Student: How does a binder grip a surface that mixes greasy rings with scattered charges, covering the first without stranding the second away from water?

Tutor: That is the problem on this hotdog fold thioesterase, faced here by an 81-residue minibinder. Every structure and binding outcome we discuss is a computer prediction, not a measurement.

Student: The target sequence is: MSRMPSLAEVNAFFEEAFPGSGARPVITGMREDEAVARLEAGPQHLRPGNYVSGPTQMSLADTVTYVAIFTRIGITPMTVTTSLNMTFLRPLIADVVIAKASLLTLGRTLAVAEVEIRGEDSARPASHAVVTYAIPRKD

The starting binder is: SMEKMARKMFKAFLYELKRSGLKSKEELEQQLKNFFEFLGDFYFFRLYGKDKKKIEKELKKTEKKFEKEFKKFEKEYLKNN

Each step alters the parent sequence, the best binder so far. Assess whether p.Glu16Tyr damages binding.

Tutor: It does; predicted binding suffers badly. In the binder's first helix, Glu16 lies against target Arg47 and Ser53 and hydrogen bonds to the Gly54 backbone. Tyrosine leaves no reliable pose, perhaps because a bulky ring cannot reproduce that polar fit.

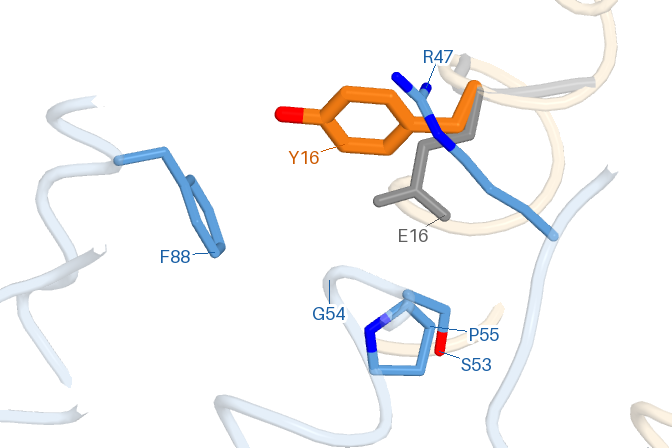
Binder p.Glu16Tyr overlaid on the parent pose near target Arg47, Ser53 and Gly54, with the old side chain gray, the new one orange and target residues blue. In every panel, a dashed line is a polar contact in that particular model; the text follows the consensus of the predictions, so the two can differ.

Student: How does p.Asp41Gly stack up against the parent sequence?

Tutor: Far ahead in predicted binding, so we keep it. Asp41, in the binder's second helix, touches target Phe18 and hydrogen bonds to target Gln44. Glycine only grazes Phe18, while binder Glu16 gains a salt bridge to target Arg47. Holding a charge against an aromatic ring may cost more than the hydrogen bond repays.

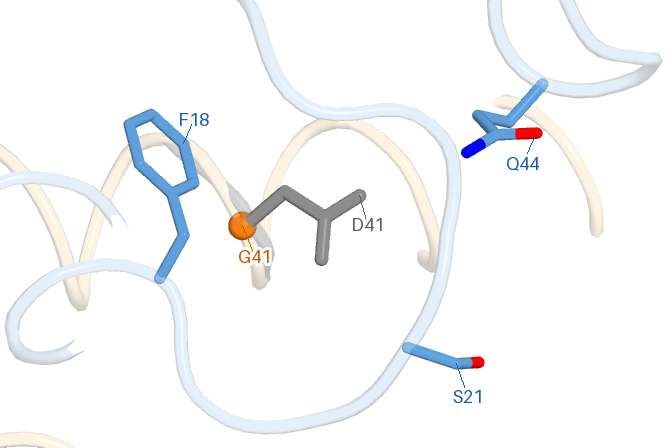
Binder p.Asp41Gly beside target Phe18 and Gln44.

Student: Would you expect p.Gln31Lys to help the binder engage?

Tutor: No, it should hinder engagement. Both side chains reach from the second helix to target Pro48, so the contacts don't explain the loss. Possibly a positive charge is unwelcome near target Arg47.

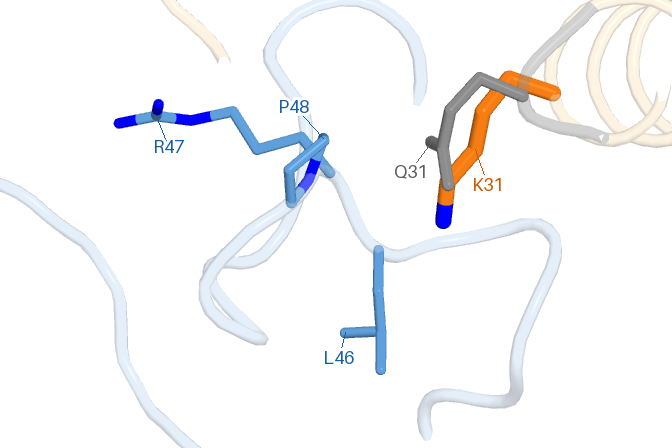
Binder p.Gln31Lys near target Leu46, Arg47 and Pro48.

Student: Does p.Phe38Met damage binding?

Tutor: It doesn't; predicted binding improves greatly, and methionine stays. Phe38, in the second helix, meets target Gln44, Pro55, Thr56 and Ser59. Methionine keeps only Gln44 and Pro55, and binder Tyr48 loses touch with target Pro77. Despite fewer contacts, a flexible hydrophobic chain may fit better than a rigid ring.

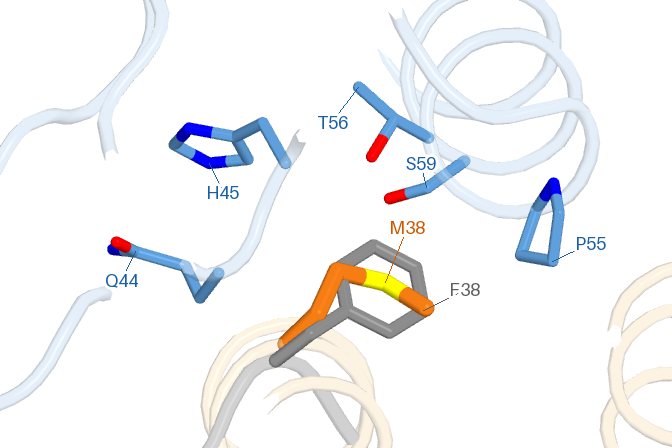
Binder p.Phe38Met among target Gln44, Pro55, Thr56 and Ser59.

Student: Where does p.Tyr48Glu stand against the parent sequence?

Tutor: Far behind in the predictions. The binder's loop residue Tyr48 rests against target Phe13, Glu16 and Ala17, hydrogen bonding to that glutamate. The variant has no dependable pose, plausibly because two negative charges would now face each other.

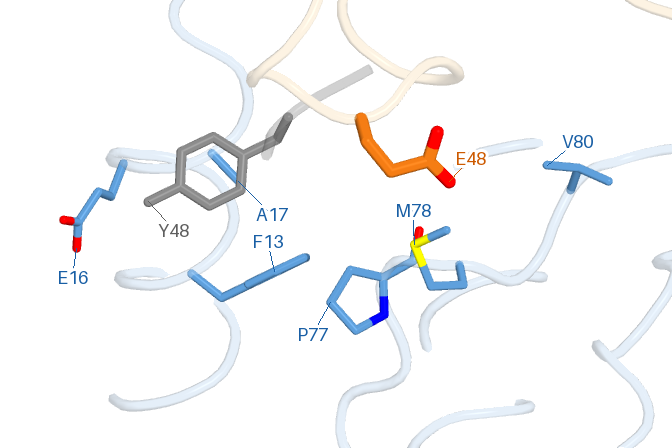
Binder p.Tyr48Glu near target Phe13, Glu16 and Ala17.

Student: Should p.Met9Phe help engagement?

Tutor: No, predicted engagement seems unaffected, so Met9 remains. From the first helix it covers target Pro55, Met58 and Ser59; phenylalanine retains the latter two. Either hydrophobic shape appears acceptable.

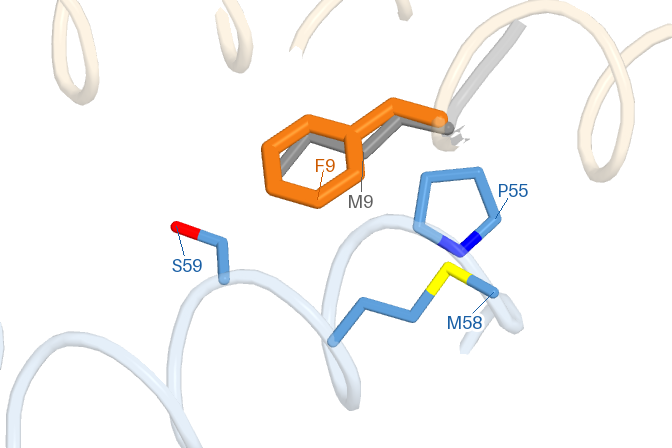
Binder p.Met9Phe beside target Pro55, Met58 and Ser59.

Student: Assess whether p.Tyr48Lys + p.Lys50Gln harms binding.

Tutor: It doesn't; predicted binding improves, and both carry forward. Where tyrosine offered a hydrogen bond, Lys48 forms a salt bridge with target Glu16. It also hydrogen bonds to the target's Phe13 backbone and lies along Phe13 and Phe14. Loop position 50 makes no lasting contact either way. Binder Phe44 gains target Phe18, and binder Phe45 trades target Phe13, Ala17 and Tyr66 for Pro25. Charge pairing is an attractive explanation, but neither replacement is isolated.

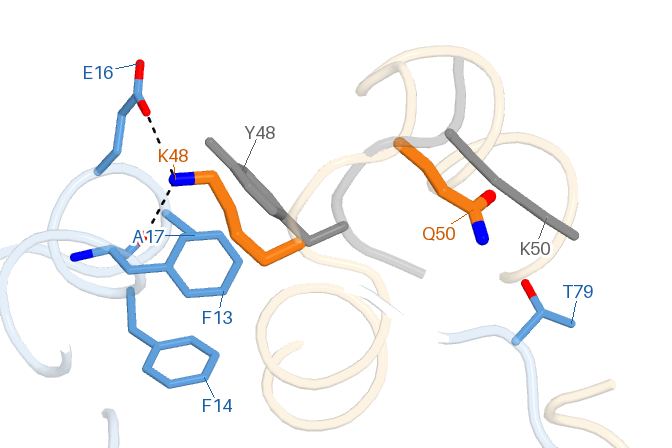
Binder p.Tyr48Lys + p.Lys50Gln near target Phe13, Phe14 and Glu16.

Student: How does p.Glu37Leu + p.Gly49Ala compare with the parent sequence?

Tutor: It falls behind in predicted binding. Leucine, like Glu37, touches target Gln44 from the second helix. Ala49 brushes target Glu16, where glycine had no stable contact, and binder Lys48 loses its bond to the target's Phe13 backbone. The loop may need glycine's flexibility, or Gln44 a polar neighbor; the pair cannot tell us which.

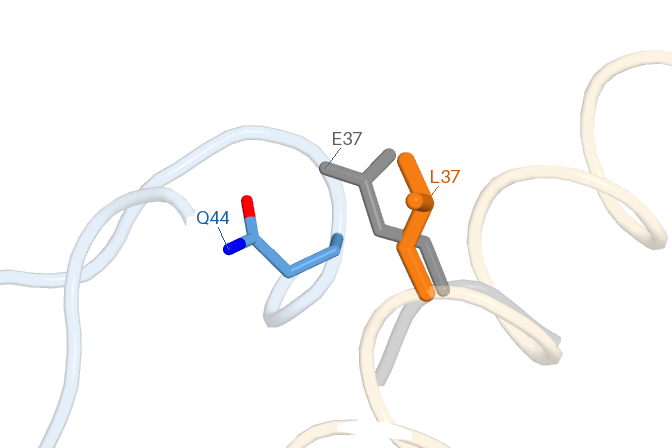
Binder p.Glu37Leu beside target Gln44.

Student: Would you expect p.Glu37Asp to help?

Tutor: No, modelled engagement hardly changes, and Glu37 stays. The shorter acid still reaches target Gln44, so exact length seems unimportant.

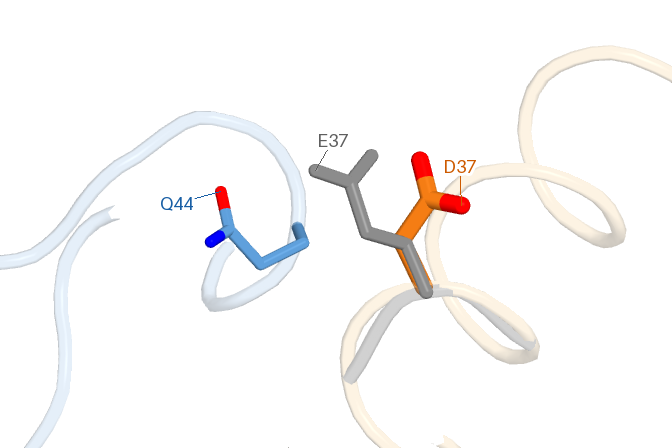
Binder p.Glu37Asp beside target Gln44.

Student: Does p.Lys4His + p.Glu16Gln damage binding?

Tutor: It does, severely, in the prediction. Binder Lys4, in the first helix, only skims target Thr82, whereas binder Glu16 holds target Arg47 and the Gly54 backbone. No credible pose emerges. Glutamine keeps the shape but cannot form the salt bridge, making it the likelier cause, though histidine may contribute.

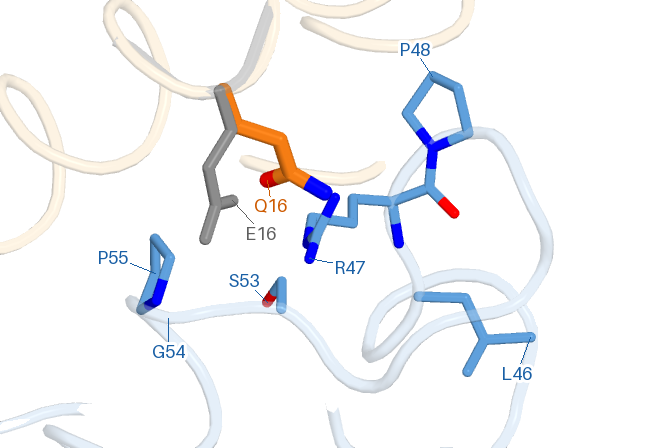
Binder p.Glu16Gln overlaid on the parent pose near target Arg47, Ser53 and Gly54.

Student: How does p.Ala12Gln + p.Glu16Leu stack up?

Tutor: Far behind the parent sequence in predicted binding. Binder Ala12, in the first helix, nestles against target Pro55 and Met58, where glutamine might be crowded. Leucine can supply neither of glutamate's polar bonds. Either could explain why the pose becomes uncertain.

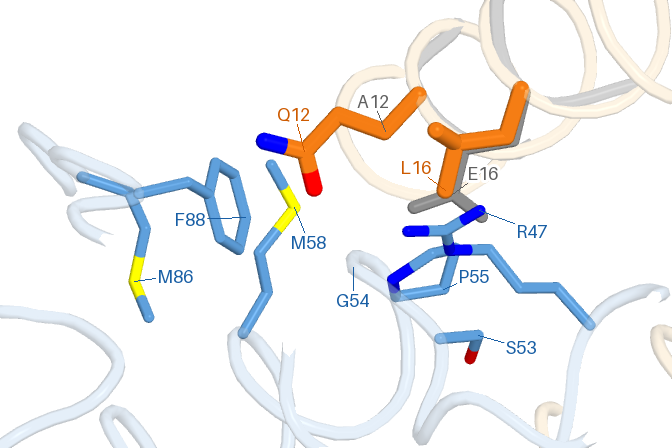
Binder p.Ala12Gln + p.Glu16Leu overlaid on the parent pose near target Arg47, Gly54, Pro55 and Met58.

Student: Should p.Phe13Tyr + p.Met38Phe aid engagement?

Tutor: No, it should hinder it greatly. Binder Phe13, in the first helix, grazes target Pro55; tyrosine contacts it more fully. Restored Phe38 keeps Pro55 and regains target Thr56 and Ser59, but loses Gln44. Other contacts rearrange, with binder Ala12 leaving Pro55 and binder Lys8 bonding to the target's Leu84 backbone. The rings may crowd Pro55. That fits the earlier preference for methionine, although tyrosine's share is unknown.

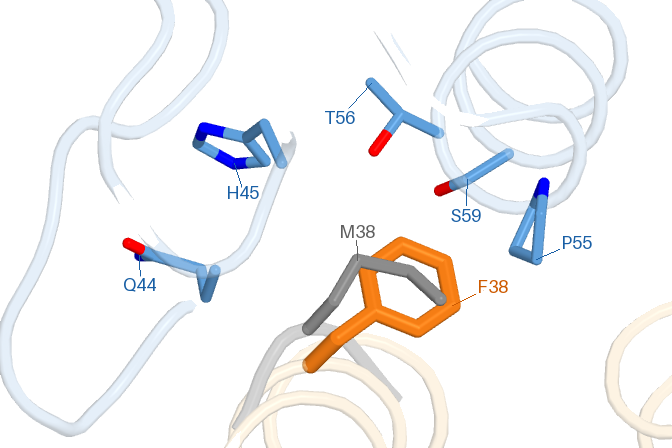
Binder p.Met38Phe among target Gln44, Pro55, Thr56 and Ser59.

Student: Assess whether p.Phe44Ile + p.Arg46Pro hurts binding.

Tutor: It does; predicted binding suffers. Both sit late in the second helix. Phe44 touches target Phe18, while isoleucine merely brushes target Asp62. Arg46 forms a salt bridge with Asp62, hydrogen bonds to target Tyr133 and leans on target Tyr66; proline keeps only Tyr66. The binder shifts, and its Met38 picks up target His45 and Thr56. Lost bonds, lost ring contact or proline's disruption of the helix could each matter.

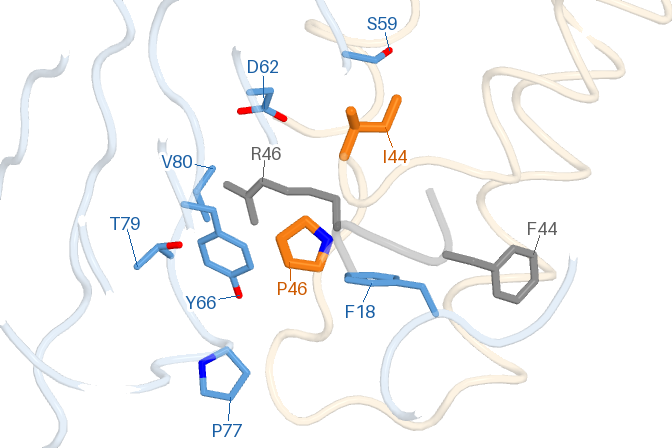
Binder p.Phe44Ile + p.Arg46Pro near target Phe18, Asp62 and Tyr66.

Student: How does p.Lys48Val fare against the parent sequence?

Tutor: Roughly level in predicted binding, so lysine stays. Valine gives up the salt bridge and backbone bond but touches target Phe13, Phe14 and Ala17, while binder Lys52 gains a bond to the target's Glu16 backbone. A positive charge at position 48 therefore looks optional, perhaps because these contacts compensate.

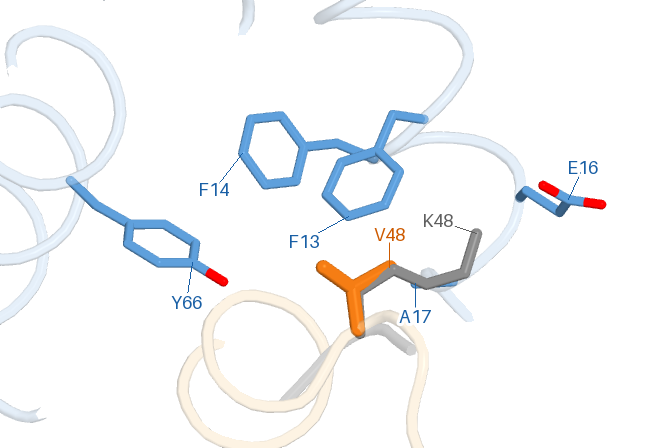
Binder p.Lys48Val near target Phe13, Phe14, Glu16 and Ala17.

Student: Would you expect p.Glu16Ile + p.Gly41Ala to help?

Tutor: No, it should hinder engagement severely. Isoleucine cannot make glutamate's bonds to target Arg47 and Gly54, and alanine adds a methyl where glycine skims target Phe18. With no trustworthy pose and both replacements present, we cannot judge alanine separately.

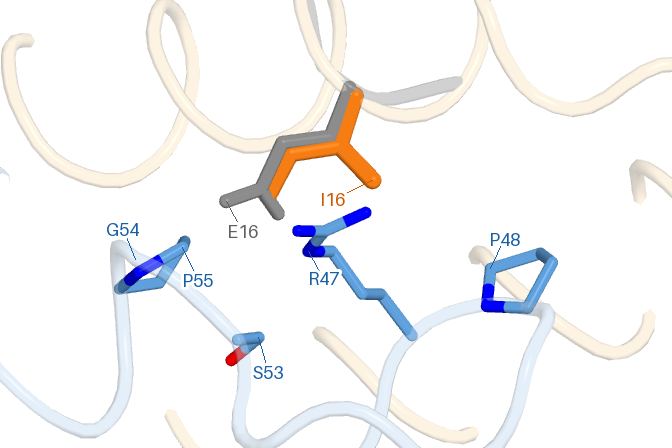
Binder p.Glu16Ile overlaid on the parent pose near target Arg47, Ser53 and Gly54.

Student: Does p.Glu16Thr damage binding?

Tutor: It does; predicted binding drops sharply, with no reliable pose. Threonine is polar but short and uncharged. Bridging target Arg47 and the Gly54 backbone apparently takes glutamate's reach and charge, which fits every replacement tried here.

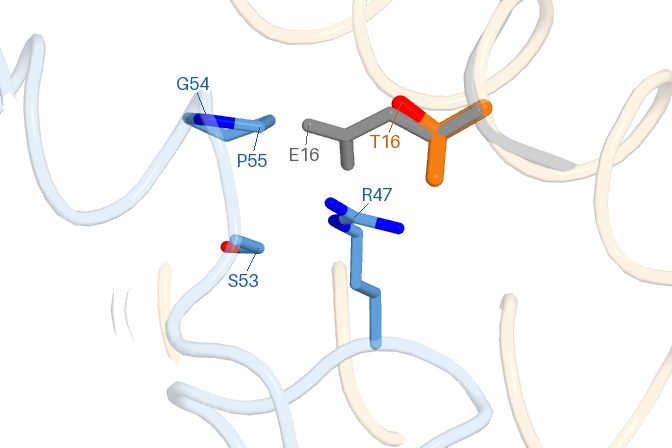
Binder p.Glu16Thr overlaid on the parent pose near target Arg47, Ser53 and Gly54.

Student: Which design is best overall?

Tutor: The one carrying p.Phe38Met + p.Asp41Gly + p.Tyr48Lys + p.Lys50Gln. It is predicted to bind far better than the start, with a confidently modelled interface. Its sequence is: SMEKMARKMFKAFLYELKRSGLKSKEELEQQLKNFFEMLGGFYFFRLKGQDKKKIEKELKKTEKKFEKEFKKFEKEYLKNN

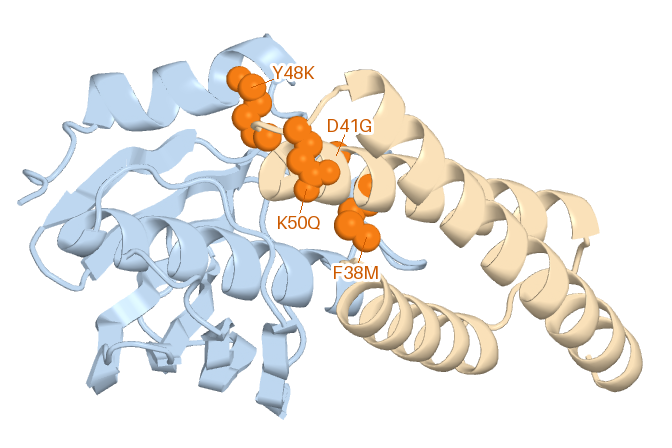
The final complex, with the target pale blue, the binder pale orange and side chains that differ from the start as orange spheres.

Student: What does this target want from a binder?

Tutor: The predictions favor glutamate at binder position 16, pairing with target Arg47 and the Gly54 backbone. They favor hydrophobic cover around target Pro55 and Met58, supplied by binder Met9, Ala12, Phe35 and Met38, with methionine preferred to phenylalanine at 38. Glycine beats aspartate at 41, beside target Phe18.

Further along, binder Phe44 and Phe45 meet target Phe18 and Phe14, and binder Arg46 pairs with target Asp62, though none is tested alone. Binder position 48 accepts lysine or valine, 37 either acid, and 9 methionine or phenylalanine.

The predictions argue against replacing binder Glu16, placing glutamate at 48 opposite the target's own Glu16, or putting lysine at 31. They also caution against enlarging the side chains around target Pro55 just to gain contacts.